Client: The target is an SH3 domain-containing protein from Sordariales, possibly a single domain of it: MKLTSTLTLALPLLTFATPLTLNTRDAGTAKTCSINSQAVVNCRAGPSRDYSIVRIAQPQQQLSIQCMLDGEPIDGEKAWGYIPSWDCWLSIRWTDLGCKRALPTCS

The starting nanobody, numbered sequentially along its chain, is: QVQLQESGGGLVQPGGSLRLSCAASGFIDSIDIMRWYRQAPGEEREFVAFIHIPRSFTNYADSVKGRFTISRDNGKNTLYLQMNSLKPEDTAVYFCVATQKGSGYSWGQGTQVTVSS

The predicted pose of the binder on its target:
């Protein structure tokens, strides 16, 4: 007689409904920017490559960037944009040209 | 290693105020960014606020802007979260988080905030 234990793993499928977006978005302080890169772009815990990666942005992905702060230069670009929904920093080097001109300094 | 201890949580009525504290100890001189996160039952941890210590830059989740204020003391050992105009939706465990170059996140144990309706 073989004792066969069937391991029943009931993994609940965690589906998170995205909350309804409030119309209180401040259009004057945040900018939707596109990723202008052929490769994925790392969004990091701080404005330098020495910080751990929090999220990865895809080419052409649109992101809401609130402000920028000088950090480690990436190809001569010192500005890093803060993404509040992800709580991370991404080099402005990899964003569309309109993004750079529109963002305020983080203050 | 950094150790973080939150305090100041409790029960408060809607519209009330609380001030959370986070005492940092251990190797704290390399901490460049301090954060508050919160987690309601059955929810993911949600960003609340951060402070970039070298530039004194702060930012907030949209849900708390204008009501919450992150700050730190002159000695740089204690992080604060002043919470005003509290709502039932603010009920959560609040975590202090430290971020250092070359390291991941260091988390406190959390302090419970309950806003009764």
């Amino acid at each position: 007689m073989k004792l066969t234990s069937t391991l029943t793993l009931a993994l609940p499928l965690l589906t998170f409904a995205t909350p309804l977006t409030l119309n209180t978005r401040d259009a004057g302080t945040a900018k939707t920017c596109s990723i202008n890169s052929q490769a994925v772009v790392n969004c990091r815990a701080g404005p330098s490559r020495d910080y751990s990666i929090v999220r990865i942005a895809q080419p052409q992905q649109q992101l809401s960037i609130q402000c920028m702060l000088d950090g480690e230069p990436i190809d001569g670009e010192k500005a890093w944009g803060y993404i509040p929904s992800w709580d991370c920093w991404l080099s402005i080097r990899w964003t569309d040209l309109g993004c750079k001109r529109a963002l305020p300094t983080c203050s | 290693q950094v150790q973080l201890q939150e305090s100041g949580g409790g029960l408060v009525q809607p519209g009330g105020s609380l001030r959370l504290s986070c005492a940092a100890s251990g190797f704290i001189d390399s901490i460049d960014i301090m954060r508050w996160y919160r987690q309601a039952p059955g929810e993911e941890r949600e960003f609340v606020a951060f402070i970039h210590i070298p530039r004194s830059f702060t930012n907030y989740a949209d849900s708390v802007k204008g009501r919450f204020t992150i700050s730190r003391d002159n000695g740089k050992n204690t992080l604060y979260l002043q919470m005003n105009s509290l709502k039932p939706e603010d009920t959560a465990v609040y975590f202090c988080v430290a971020t250092q170059k070359g390291s991941g996140y260091s988390w406190g144990q959390g302090t419970q905030v309950t806003v009764s309706s």

Consultant: Every structure and outcome here is a computed prediction, not a measurement.

Client: Characterise the effect of H52→F on binding.

Consultant: Predicted binding improves greatly. In the binder's CDR2, histidine packs against the target's L69, while phenylalanine reaches both L69 and P47. A nonpolar ring probably suits these two hydrophobic side chains better. The mutation is carried forward.

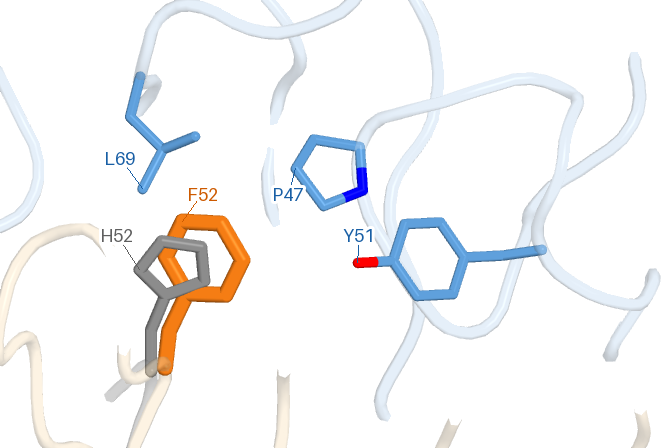
H52→F beside the target's P47, Y51 and L69, with the old side chain gray, the new one orange and target residues blue. Here and below, any dashes link polar atoms that lie close in one sampled model; the text follows the consensus of the predictions, so the two can differ.

Client: How does G102→K alter the way the binder recognises the target?

Consultant: Predicted recognition improves, so the lysine stays. This CDR3 position keeps its backbone-to-backbone hydrogen bond with the target's D50 and now has a side chain to rest against that residue. Positive charge near an aspartate may help too, although no salt bridge appears.

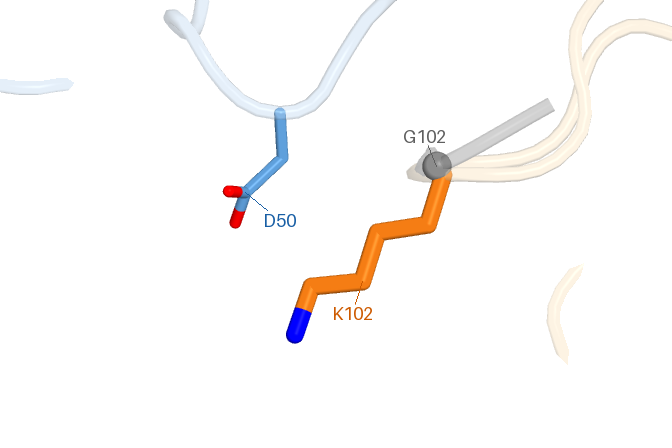
G102→K near the target's D50, with the old binder laid onto the new pose.

Client: Up, down or flat: where does N59→D take binding?

Consultant: Down, in the prediction, so asparagine remains. Both side chains hydrogen-bond from CDR2 to the target's Q66, and aspartate adds a salt bridge to its R25. Elsewhere, the binder's D32 stops packing on the target's Y51. The new salt bridge may not repay that loss and the cost of shielding a charge from water.

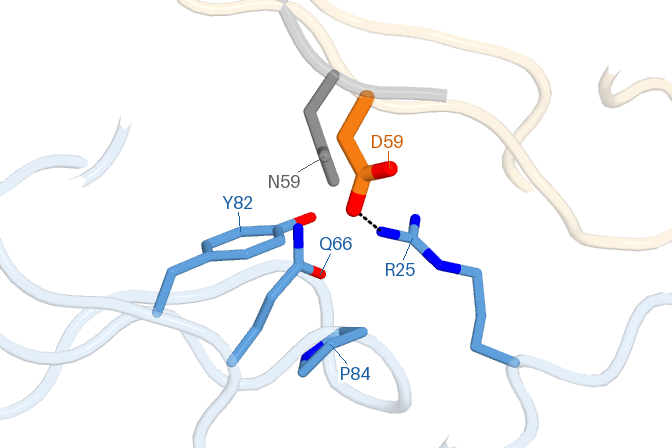
N59→D among the target's R25, Q66, Y82 and P84.

Client: Do D32→G and I33→P together hurt or help?

Consultant: They are predicted to hurt badly and are dropped. In CDR1, D32 hydrogen-bonds to and packs against the target's Y51, which glycine hardly reaches. Proline does pack on Y51, which isoleucine only grazes. The binder's R55 also trades a hydrogen bond to the target's D70 backbone for contact with its T105. Losing D32's contacts or reshaping the loop could explain the result, but the two mutations cannot be separated.

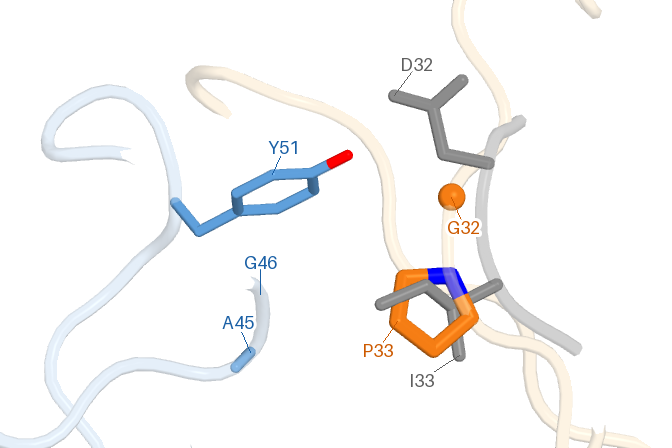
D32→G and I33→P near the target's A45, G46 and Y51.

Client: What effect does F50→L have?

Consultant: Predicted binding is essentially unaltered, and phenylalanine is retained. In CDR2 it lies against the target's Y82 and W89, whereas leucine keeps only Y82. The binder's D32 loses its hold on the target's Y51, but I33 gains contact there, and F57 and N59 settle against Y82. These gains and losses may cancel.

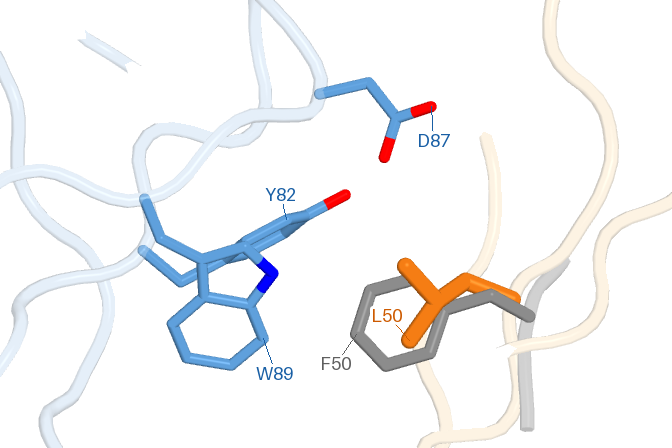
F50→L beside the target's Y82, D87 and W89.

Client: How does recognition respond to G104→P with Y105→I?

Consultant: It is predicted to improve, and both mutations join the best design so far. CDR3 position 104 only brushes the target's S52 either way. At 105, isoleucine keeps tyrosine's contact with the target's A45 and adds S52. The pose shifts, with the binder's T99 gaining packing on A45 and its S103 backbone hydrogen-bonding to S52. Proline may steady the loop, though neither mutation can be credited alone.

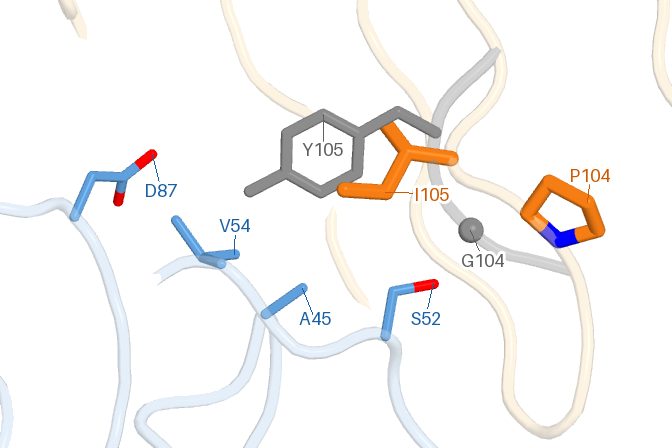
G104→P and Y105→I near the target's A45, S52, V54 and D87.

Client: Does I33→V send binding up, down or nowhere?

Consultant: Sharply down, by prediction, so it is discarded. In the best design so far, this CDR1 isoleucine packs against the target's W89. Valine, one carbon shorter, loses that contact and only skims the target's A45. The extra reach appears to matter.

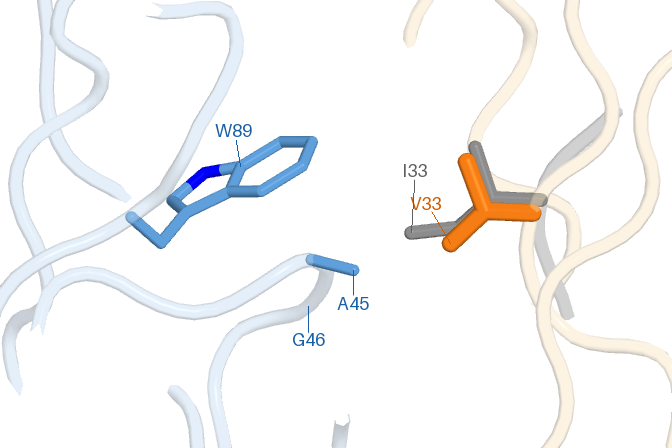
I33→V beside the target's A45, G46 and W89.

Client: Say whether T58→S hurts or helps.

Consultant: Neither, in the prediction, and threonine stays. This CDR2 position makes no lasting contact with the target in either form, so removing a methyl group probably costs little.

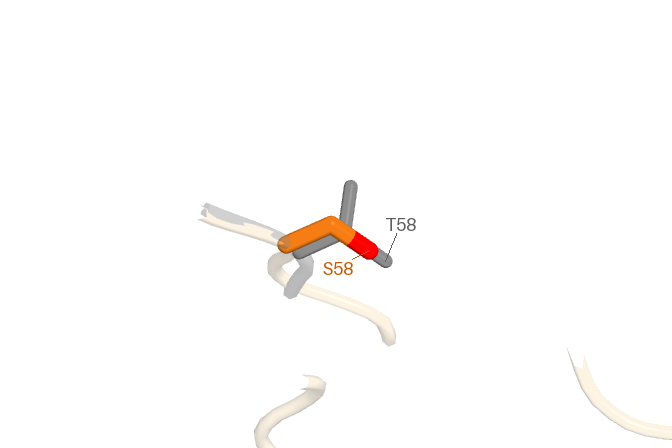
T58→S, with no target residue close enough to draw.

Client: Characterise the effect of I28→T.

Consultant: Predicted binding is about the same, and the mutation is not adopted. Neither residue at this CDR1 position engages the target consistently, which may be why the added polarity goes unnoticed.

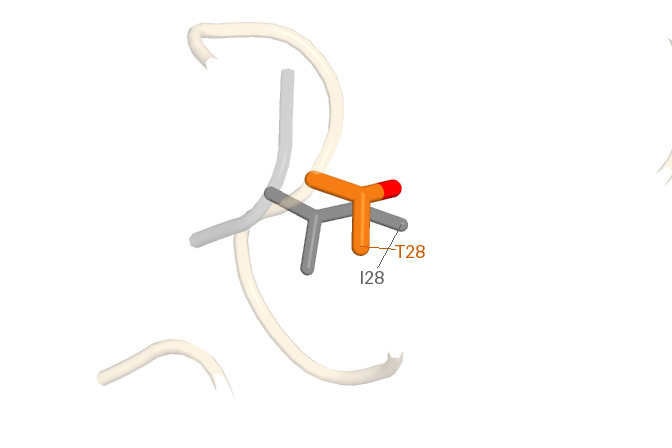
I28→T, with no target residue near enough to show.

Client: How does T99→F alter recognition?

Consultant: Predicted recognition worsens greatly, so threonine is kept. It sits in CDR3 against the target's A45 and Y51. With phenylalanine, no reliable binding arrangement emerges, so new contacts cannot be read. A plausible inference is that the ring is too bulky for the space.

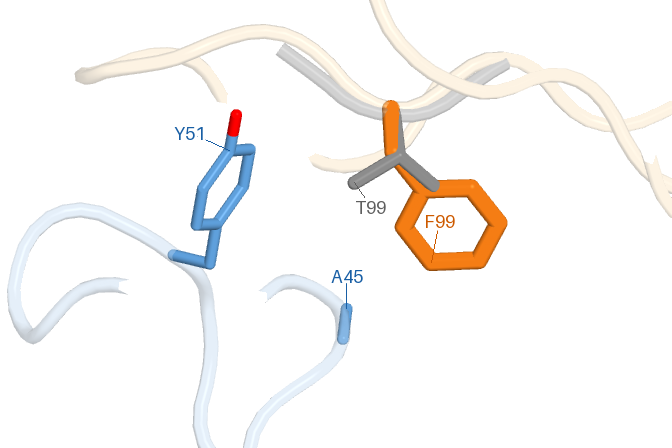
T99→F near the target's A45 and Y51, with the variant laid onto the earlier design's pose.

Client: Up, down or flat for R35→F with F52→W?

Consultant: Far down, as modelled, and neither is kept. R35 in CDR1 hydrogen-bonds to the target's A45 backbone, and both packs against and forms a salt bridge with its D87. The binder's F52 rests on P47 and L69. The variant has no dependable pose. Phenylalanine cannot supply arginine's polar bonds, and tryptophan may crowd its site, so either could be responsible.

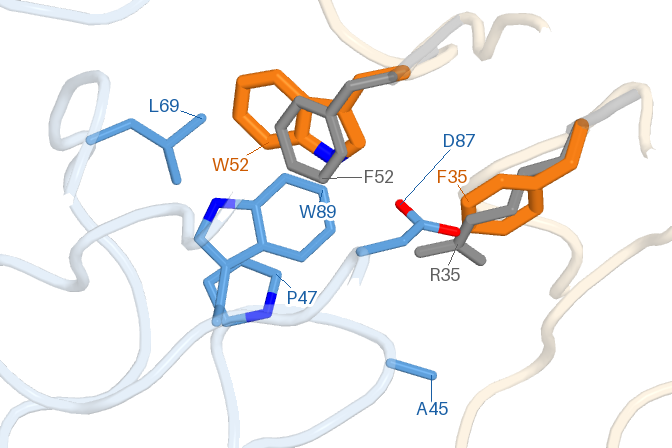
R35→F and F52→W near the target's A45, P47, L69, D87 and W89, with the variant laid onto the earlier design's pose.

Client: Does combining P54→D and R55→G hurt or help?

Consultant: It helps predicted binding, and both are carried forward. Neither new CDR2 residue holds a contact with the target, and R55's hydrogen bond to the target's D70 backbone disappears. However, the binder's F52 now also packs on the target's W89. A more pliable loop may let that ring settle better, though the contribution of each mutation is unknown.

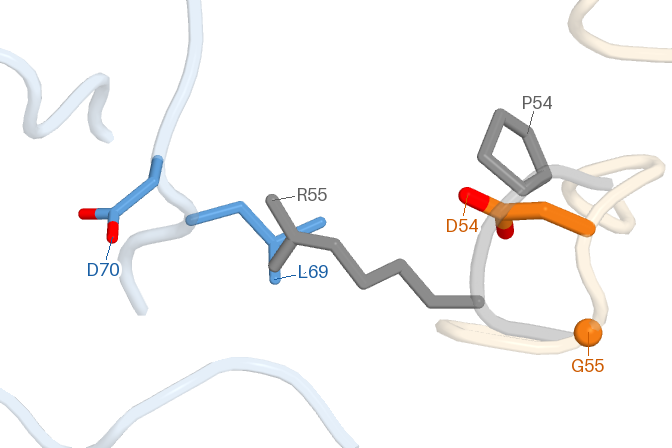
P54→D and R55→G near the target's L69 and D70.

Client: What is the effect of F50→R with S56→M?

Consultant: Predicted binding suffers heavily, and the pair is dropped. Arginine still packs on the target's Y82, while methionine loses serine's faint touch on the target's C106 and S107. The binder's neighbouring F57 comes away from the target's C67 and W89. A charge beside this aromatic patch, or extra bulk at 56, might dislodge it.

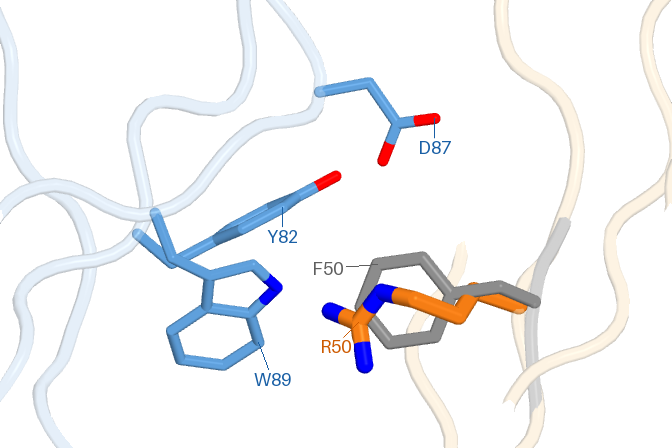
F50→R beside the target's Y82, D87 and W89.

Client: How does I105→G change recognition?

Consultant: Predicted recognition is about unchanged, and isoleucine stays. Glycine gives up the packing on the target's A45 and S52, leaving only a glancing touch on S52. That packing therefore seems dispensable, which hints that the earlier gain at 104 and 105 does not depend on isoleucine's side chain.

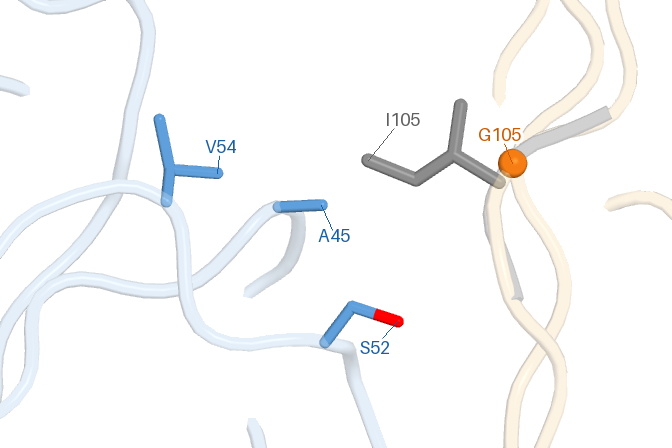
I105→G near the target's A45, S52 and V54.

Client: Is Q100→E up, down or flat?

Consultant: Flat, by prediction, so glutamine remains. Both residues at this CDR3 position only graze the target's D50 and Y51, probably too lightly for the added negative charge to matter.

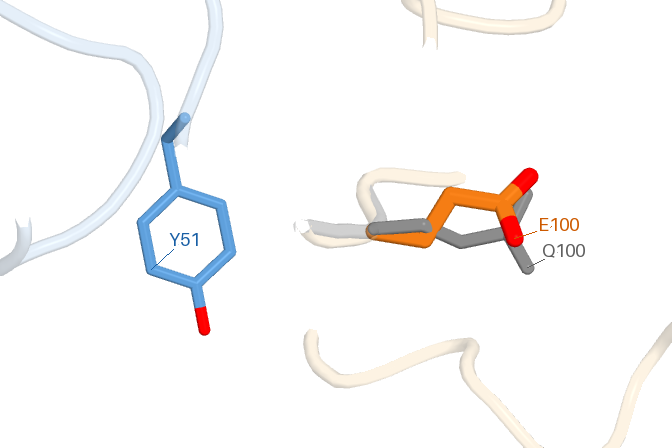
Q100→E near the target's Y51.

Client: Say whether R35→A with K101→L hurts or helps.

Consultant: It is predicted to hurt severely and is set aside. Alanine cannot make arginine's bonds to the target's A45 and D87, and leucine replaces a CDR3 lysine that lies against the target's D50 and Y51. No trustworthy pose remains. Both variants lacking R35 fare this way, which suggests it is an anchor, although each carries a second mutation.

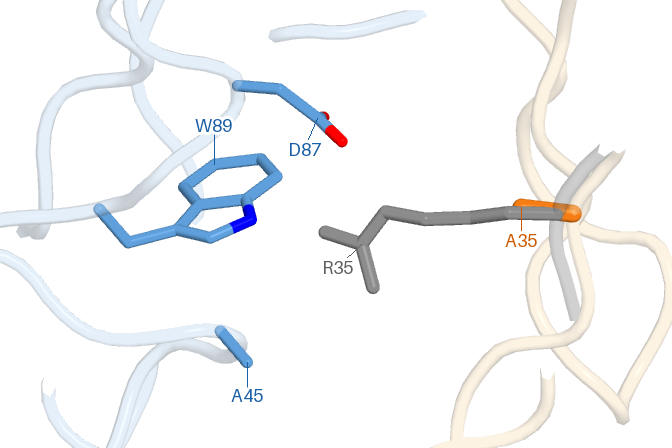
R35→A near the target's A45, D87 and W89, with the variant laid onto the earlier design's pose.

Client: Characterise the effect of K102→R.

Consultant: Predicted binding is much the same, so lysine stays. Arginine preserves the backbone hydrogen bond and packing with the target's D50, and adds a salt bridge to it. Water competes for charges at a protein surface, which may explain why this brings no clear gain.

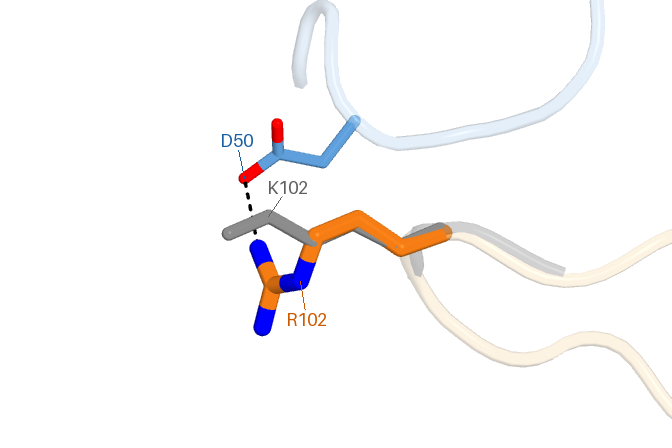
K102→R beside the target's D50.

Client: How does F52→Y alter recognition?

Consultant: Predicted recognition worsens, so phenylalanine is retained. Tyrosine keeps the target's L69 and W89 but loses P47, and the binder's F57 gains contact with the target's Y82. Histidine also misses P47, so this site seems to prefer a ring without polar groups.

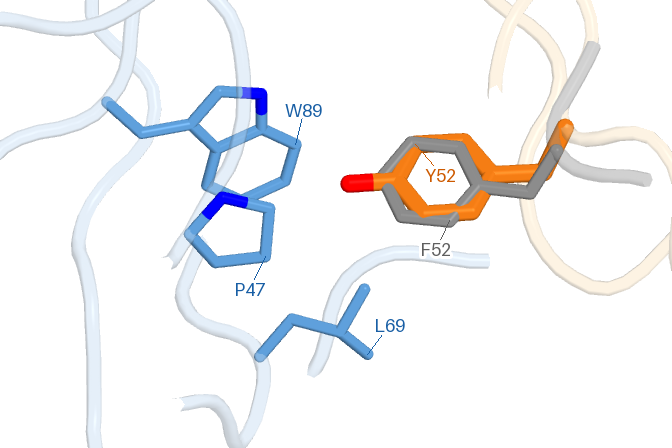
F52→Y among the target's P47, L69 and W89.

Client: Which design is best overall?

Consultant: The one carrying H52→F, P54→D, R55→G, G102→K, G104→P and Y105→I. It is predicted to bind far better than the starting nanobody, with a confidently modelled interface.

Its sequence is: QVQLQESGGGLVQPGGSLRLSCAASGFIDSIDIMRWYRQAPGEEREFVAFIFIDGSFTNYADSVKGRFTISRDNGKNTLYLQMNSLKPEDTAVYFCVATQKKSPISWGQGTQVTVSS

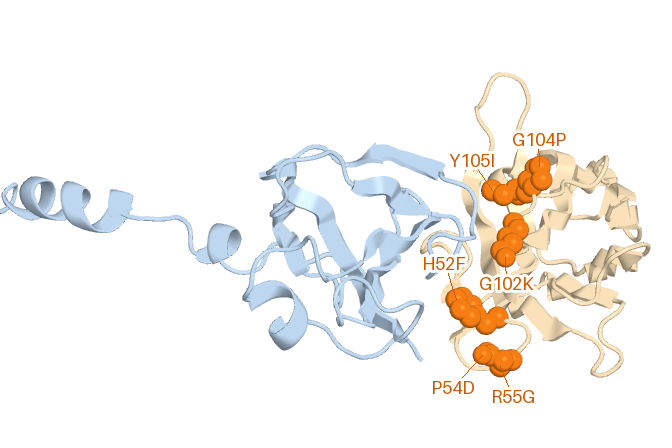
The final complex, with the target pale blue, the binder pale orange and side chains that differ from the start as orange spheres.

Client: What does this target want from a binder?

Consultant: The predictions favor nonpolar rings on its hydrophobic patch. The binder's F52 covers the target's P47, L69 and W89, and F57 spans C67, L69, W89, C106 and S107. Position 50 meets the target's Y82 and accepts phenylalanine or leucine, while 33 prefers isoleucine to valine.

They also favor keeping the polar contacts: binder R35 and framework Y37 to the target's D87, with F47 packed alongside, D32 to Y51, and a neutral N59 to Q66. In CDR3, they favor a small residue at 99, lysine retained at 101, and lysine or arginine at 102 against the target's D50. Proline at 104 and aspartate and glycine at 54 and 55 are supported only as parts of paired changes. Positions 28, 58, 100 and 105 tolerate the substitutions tried.

The predictions argue against bulk at 99, a polar ring at 52 and negative charge at 59, and, less certainly, against replacing R35 or D32 or putting arginine at 50. Neither added salt bridge improves predicted binding, so close nonpolar fit looks more rewarding here than extra charge pairs.